# Fitting a nanobody to a DUF3718 protein

How can a binder cover greasy side chains when charged ones sit right beside them? This site on a DUF3718 domain-containing protein from Alteromonadaceae poses that problem, mixing leucines and tyrosines with arginines and an aspartate. All structures and outcomes here are a model's predictions, and none comes from an experiment.

The target sequence: MKKSTLVFIGAVSAFTFAPASFADINDDLANICTIVKNDDKSELRKKLRDVQNNYRLRLGDYYTGISCGGNSLIRYAMENGSTETGTYMIKRMGVSELTAAEKDGMPLQDWAQNNGYIESEIGKELLARIN

The starting nanobody: EVQLVESGGGLVQPGGSLRLSCAASGFTDNDYVASWVRQAPGKGLEWVSYISGDGSRTNYADSVKGRFTISRDNSKNTLYLQMNSLRAEDTASYYCARLYFDGTFKFVWGQGTLVTVSS

Folding the sequences together gives this model.
Amino acid sequence: MKKSTLVFIGAVSAFTFAPASFADINDDLANICTIVKNDDKSELRKKLRDVQNNYRLRLGDYYTGISCGGNSLIRYAMENGSTETGTYMIKRMGVSELTAAEKDGMPLQDWAQNNGYIESEIGKELLARIN
Amino acid sequence: EVQLVESGGGLVQPGGSLRLSCAASGFTDNDYVASWVRQAPGKGLEWVSYISGDGSRTNYADSVKGRFTISRDNSKNTLYLQMNSLRAEDTASYYCARLYFDGTFKFVWGQGTLVTVSS
Repeated sequence: MKKSTLVFIGAVSAFTFAPASFADINDDLANICTIVKNDDKSELRKKLRDVQNNYRLRLGDYYTGISCGGNSLIRYAMENGSTETGTYMIKRMGVSELTAAEKDGMPLQDWAQNNGYIESEIGKELLARIN
Repeated sequence: EVQLVESGGGLVQPGGSLRLSCAASGFTDNDYVASWVRQAPGKGLEWVSYISGDGSRTNYADSVKGRFTISRDNSKNTLYLQMNSLRAEDTASYYCARLYFDGTFKFVWGQGTLVTVSS
């Protein structure tokens, strides 16, 4: 029996423990790549807030497990010119998370430089955040 | 097969201390976020504490703030909960939980360890 999605939001309530349904974090993250590609900041904000409310996770806690066309979310935003969602995600992550090597061993700054995105609005926000 | 095993529970008097451990085995991913969650007899789950994967961020339920400390030693794949100034209302089964990614996300839970705070 998996207990994998039953996360309580703070309040002390007396109720019988029962996994009445398992919310699946993967379902709650569904279409996040499309949301970023479409640069839909309002839907991204709602999705990240829902994950935080349901699982007590911040973006940095699951960012490294998300792949969009082989890219991390922020790289994907850069490739698609998704300025609103890209800058929003950078503001929601810590400096240590933004400077860490991604799955291919390359940090976001180096990748953005090598691929011509460092002078984009997303790249500028990244540099402002990590310097 | 991934597994979490809690230990360190027991009977303790009010005002006492216990240290819970959660040993992880079989995990092949990065060190992801982990939490302690408790369930008092006849009640639902209550989130207790959170620690980020690298240990740099922690957070606590108001009911335990200042008394409990979460920590982790990633070199030993072990999560800890130091519980001080224990009260009768801290009596519960304590579970560790951890996010795991093996191509898809899942939460992994231990079997729990019972803490009883009684005179």

Numbering runs sequentially along each chain, without an antibody scheme. Each candidate is made from and compared with the incumbent, the best design so far.

## CDR3 and the CDR2 edge

What happens when binder Phe105 is mutated to Trp? Predicted binding is greatly reduced. The CDR3 phenylalanine rests against target Ile25, Leu29, Tyr62 and Gly65, with a backbone hydrogen bond to Asn26. With tryptophan the model finds no convincing placement, which suggests that the double ring fits this hydrophobic patch poorly.

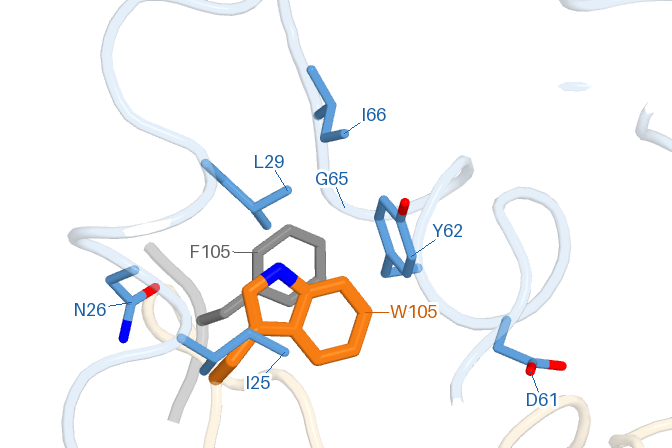
Binder Phe105 to Trp near target Ile25, Leu29 and Tyr62, with the old side chain gray, the new one orange and target residues blue. Dashes in these pictures mark polar contacts in a single prediction; some don't hold up in repeat predictions, and the text doesn't count them.

What about binder Arg57 to Thr together with Phe105 to Val? Predicted binding improves, and this candidate becomes the incumbent. In CDR2, Arg57 forms salt bridges with target Asp61 and Glu97 but lies near the like-charged Arg58; threonine makes no lasting contact. Val105 keeps the phenylalanine's contacts except target Tyr62.

The nanobody shifts, bringing its Leu99 against target Leu57 and Asp61 and its Phe101 against Tyr62, while its Tyr32 loses a hydrogen bond to target Thr64. Relief of charge repulsion may help, though neither mutation is tested alone.

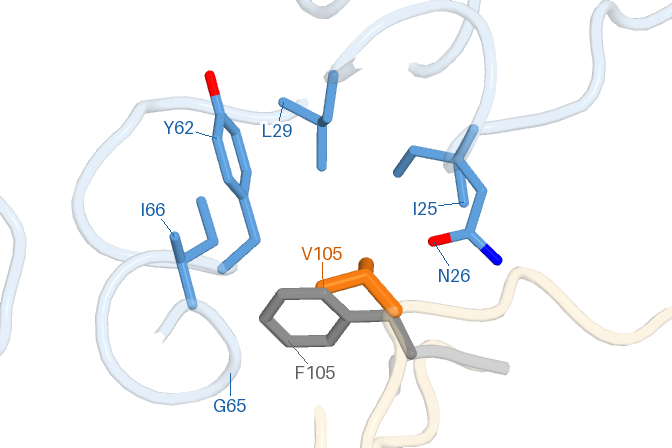
Binder Phe105 to Val beside target Ile25, Leu29, Tyr62 and Gly65.

## CDR3 and its neighbors around target Asp61 and Gly65

How does the binder fare with Phe101 to Tyr and Val105 to Tyr? By the model, it is far less likely to bind. Phe101, in CDR3, touches target Tyr62, Thr64 and Gly65; Tyr101 keeps only Gly65, hydrogen bonding to its backbone. Tyr105 gains hydrogen bonds to the backbone of target Tyr62 and Gly65 but gives up Ile25. As the pose moves, binder Leu45 meets target Pro19 and binder Leu99 leaves Asp61. The new bonds may not repay the lost packing and the cost of taking hydroxyls out of water.

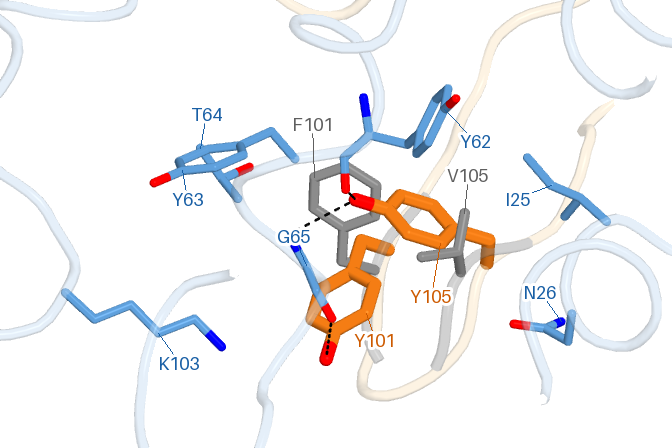
Binder Val105 to Tyr and Phe101 to Tyr near target Ile25, Tyr62, Thr64 and Gly65.

What follows from binder Val33 to Lys with Phe101 to Val? Predicted binding falls sharply. Val33, in CDR1, lies against target Asp61, so a lysine might seem a natural partner, yet no reliable pose emerges. The long lysine may lack room, or valine may cover too little of the surface under Phe101.

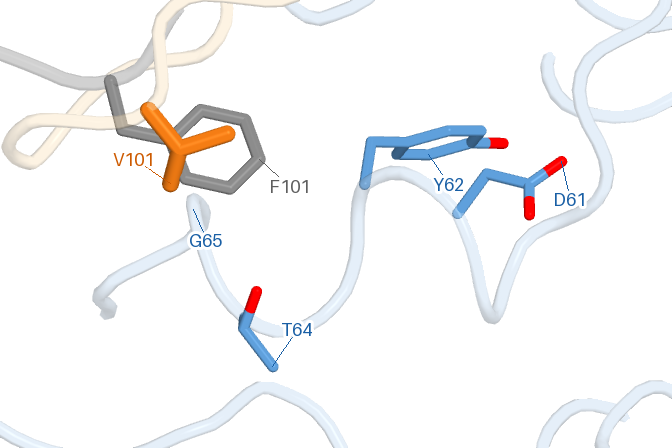
Binder Phe101 to Val beside target Tyr62, Thr64 and Gly65.

And binder Phe101 to Arg alone? The model rates binding as much less likely and cannot settle on a complex. A flexible, charged chain is probably a poor substitute for a flat ring over target Tyr62, Thr64 and Gly65.

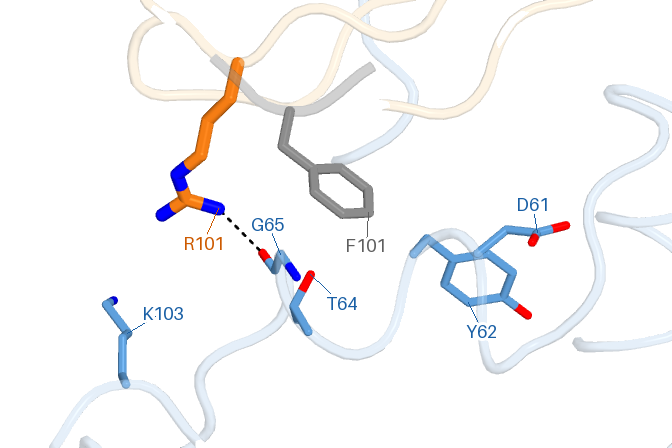
Binder Phe101 to Arg near target Asp61, Tyr62, Thr64 and Gly65.

What if binder Tyr50 to Trp accompanies Phe101 to Arg? Predicted binding is again far below the incumbent's, with no trustworthy pose. Tyr50, in CDR2, both touches target Asp61 and hydrogen bonds to it, and tryptophan lacks its hydroxyl. Since Arg101 is damaging by itself, the tryptophan's own effect stays unknown.

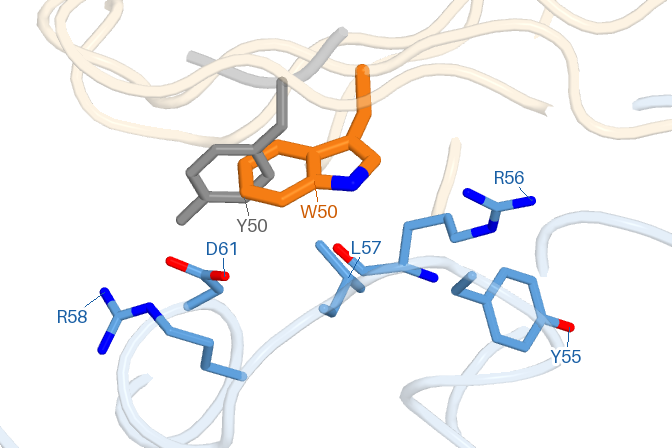
Binder Tyr50 to Trp near target Arg56, Leu57, Arg58 and Asp61.

## The surface around target Leu57 and Tyr62

What does binder Leu99 to Trp do? It greatly reduces predicted binding. This CDR3 leucine nestles against target Leu57, Asp61 and Tyr62, whereas the tryptophan candidate has no dependable placement. The space plausibly cannot take so large a ring.

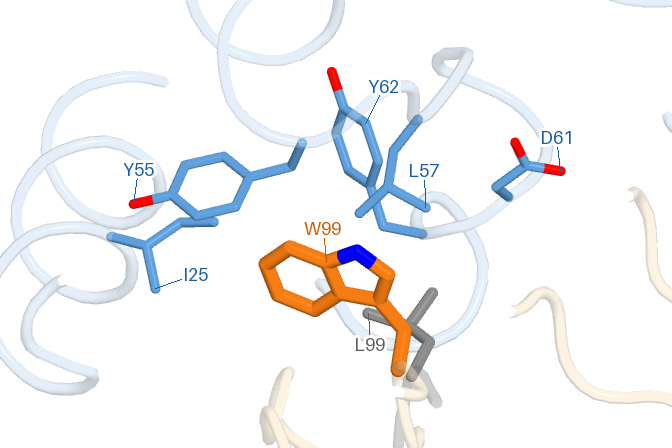
Binder Leu99 to Trp among target Leu57, Asp61 and Tyr62.

How about binder Leu99 to Gln and Val105 to Gln? The pair makes binding far less likely in the model, which leaves the complex unresolved. Polar amides replace the hydrocarbon covering target Leu57 and Tyr62 at one position and Ile25 and Leu29 at the other. Burying them there is probably costly, although their effects cannot be separated.

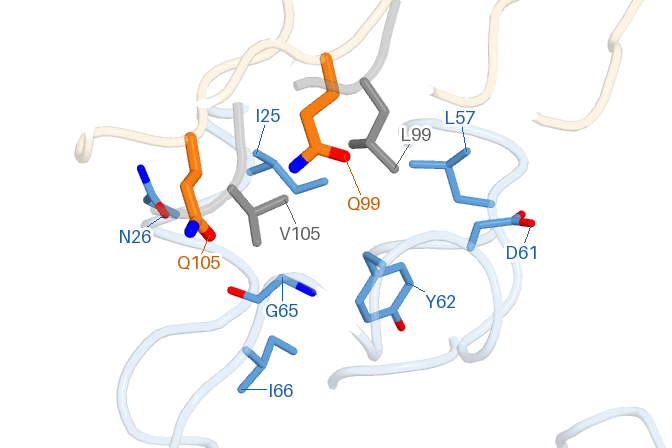
Binder Val105 to Gln and Leu99 to Gln near target Ile25, Leu57 and Tyr62, with the candidate laid onto the earlier design's pose.

What comes of binder Val33 to Tyr? Predicted binding drops steeply. Valine's contact with target Asp61 gives way to an uncertain pose. Like lysine, tyrosine could in principle bond to the aspartate, but both are much longer than valine, suggesting that space is limited.

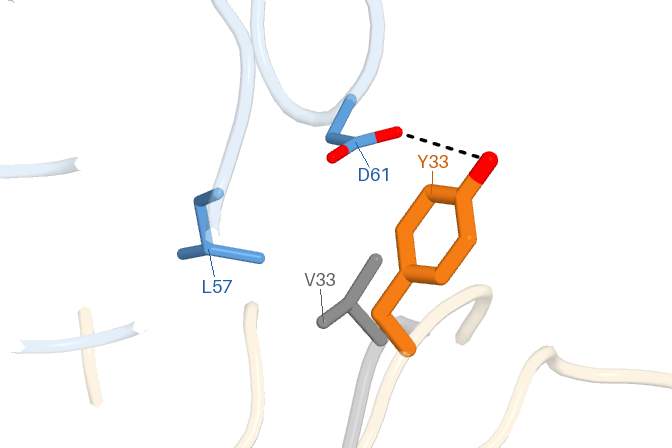
Binder Val33 to Tyr beside target Leu57 and Asp61.

How does the model judge binder Leu99 to Ile with Thr104 to Val? Predicted binding is reduced. In a shifted pose, Ile99 keeps target Tyr62 but loses Leu57 and Asp61. Nearby in CDR3, Val104 packs against target Asn26, which threonine only grazes. Isoleucine branches closer to the backbone than leucine and may fit less well, but either mutation could be responsible.

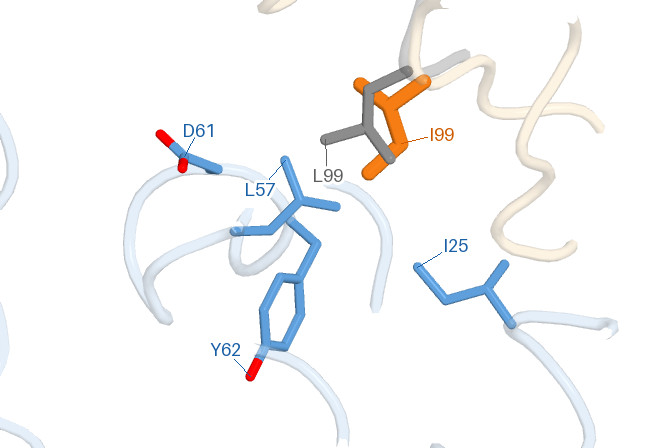
Binder Leu99 to Ile near target Leu57, Asp61 and Tyr62, with the old binder laid onto the new pose.

What about binder Val33 to Ala and Ala34 to Ser, both in CDR1? This candidate is more likely to bind, by the model, and takes over as incumbent. Ala33 still meets target Asp61, and position 34 has no stable contact before or after. The pose shifts, but the contacts do not explain the gain. It is consistent with limited room at position 33, though serine may contribute.

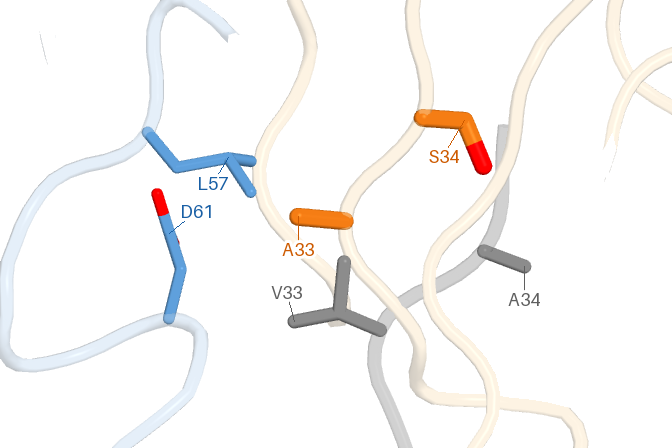
Binder Val33 to Ala and Ala34 to Ser, shown with target Leu57 and Asp61.

## The patch around target Ile25 and Asn26

What is the effect of binder Thr104 to Ser? Predicted binding is essentially unchanged, so the incumbent keeps threonine. Thr104 brushes target Asn26, and after a shift in pose serine brushes Asn26 and Gly65. The methyl group seems to matter little.

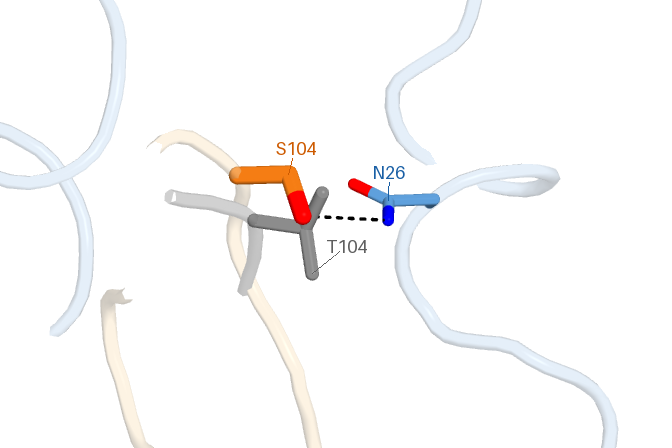
Binder Thr104 to Ser beside target Asn26.

What happens with binder Tyr32 to Gly and Val105 to Phe? The model predicts improved binding, and both mutations carry forward. Neither residue at CDR1 position 32 holds a steady contact. Phe105 retains valine's contacts and adds packing against target Asn26, Tyr62 and Ile66. With the accompanying shift, binder Tyr50 gains packing against target Arg58, while binder Phe101 loses Tyr62 and Thr64.

The ring may fill the patch more completely, but the glycine could also matter. Since valine appears in an earlier improvement, neither paired result settles which residue is better at position 105.

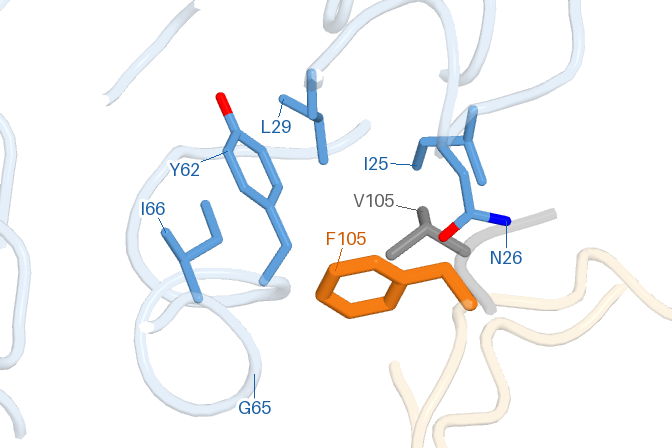
Binder Val105 to Phe among target Ile25, Asn26, Leu29, Tyr62, Gly65 and Ile66.

Where do binder Tyr50 to Ile and Phe105 to Leu lead? They bring a large reduction in predicted binding. Ile50 cannot make tyrosine's hydrogen bonds to target Arg58 and Asp61, and in the altered pose it touches Arg56 and Leu57. Leu105 keeps only target Ile25 and the backbone bond to Asn26. Losses at either position could account for the decline.

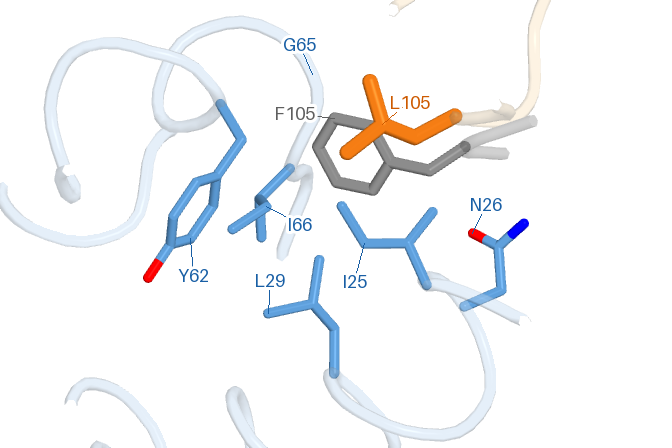
Binder Phe105 to Leu near target Ile25, Leu29, Tyr62 and Ile66.

And binder Phe107 to Ile? Predicted binding improves, making this the new incumbent. The CDR3 phenylalanine lies against target Tyr55 and Leu57. With a shift in pose, isoleucine keeps Tyr55 and trades Leu57 for Ile25. A compact, branched side chain may sit more snugly here.

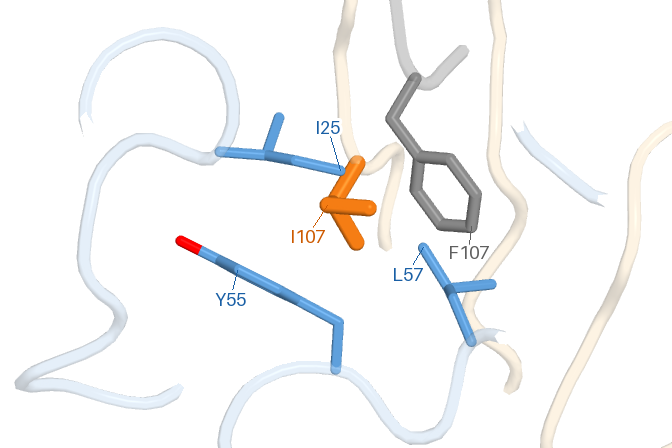
Binder Phe107 to Ile near target Ile25, Tyr55 and Leu57.

## What this target wants from a binder

The best design overall carries Tyr32 to Gly, Val33 to Ala, Ala34 to Ser, Arg57 to Thr and Phe107 to Ile, with Phe105 restored. Its predicted binding is greatly improved over the start, and the model is confident in its interface.

Its sequence: EVQLVESGGGLVQPGGSLRLSCAASGFTDNDGASSWVRQAPGKGLEWVSYISGDGSTTNYADSVKGRFTISRDNSKNTLYLQMNSLRAEDTASYYCARLYFDGTFKIVWGQGTLVTVSS

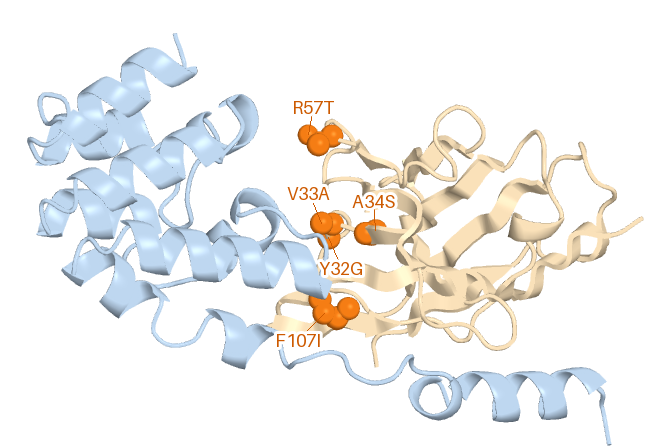
The final complex, with the target pale blue, the binder pale orange and side chains that differ from the start as orange spheres.

The predictions favor a well-fitted hydrophobic CDR3. Binder Leu99 covers target Leu57 and Tyr62, Phe101 lies over Gly65, Phe105 spans the patch formed by Ile25, Leu29, Tyr62 and Ile66, and Ile107 meets Ile25 and Tyr55. The backbone hydrogen bond from binder position 105 to target Asn26 persists, while position 104 accepts threonine or serine.

At the charged edge, the favored design uses neutral residues: a small Ala33 against target Asp61, Tyr50 hydrogen bonding to Arg58 and Asp61, Thr57 against Arg58, and framework Trp47 against Arg56.

The clearest things to avoid, by the model, are tryptophan at binder positions 99 or 105, arginine at 101 and tyrosine at 33. Paired mutations also caution, less directly, against polar side chains on the hydrophobic patch and against giving up binder Tyr50.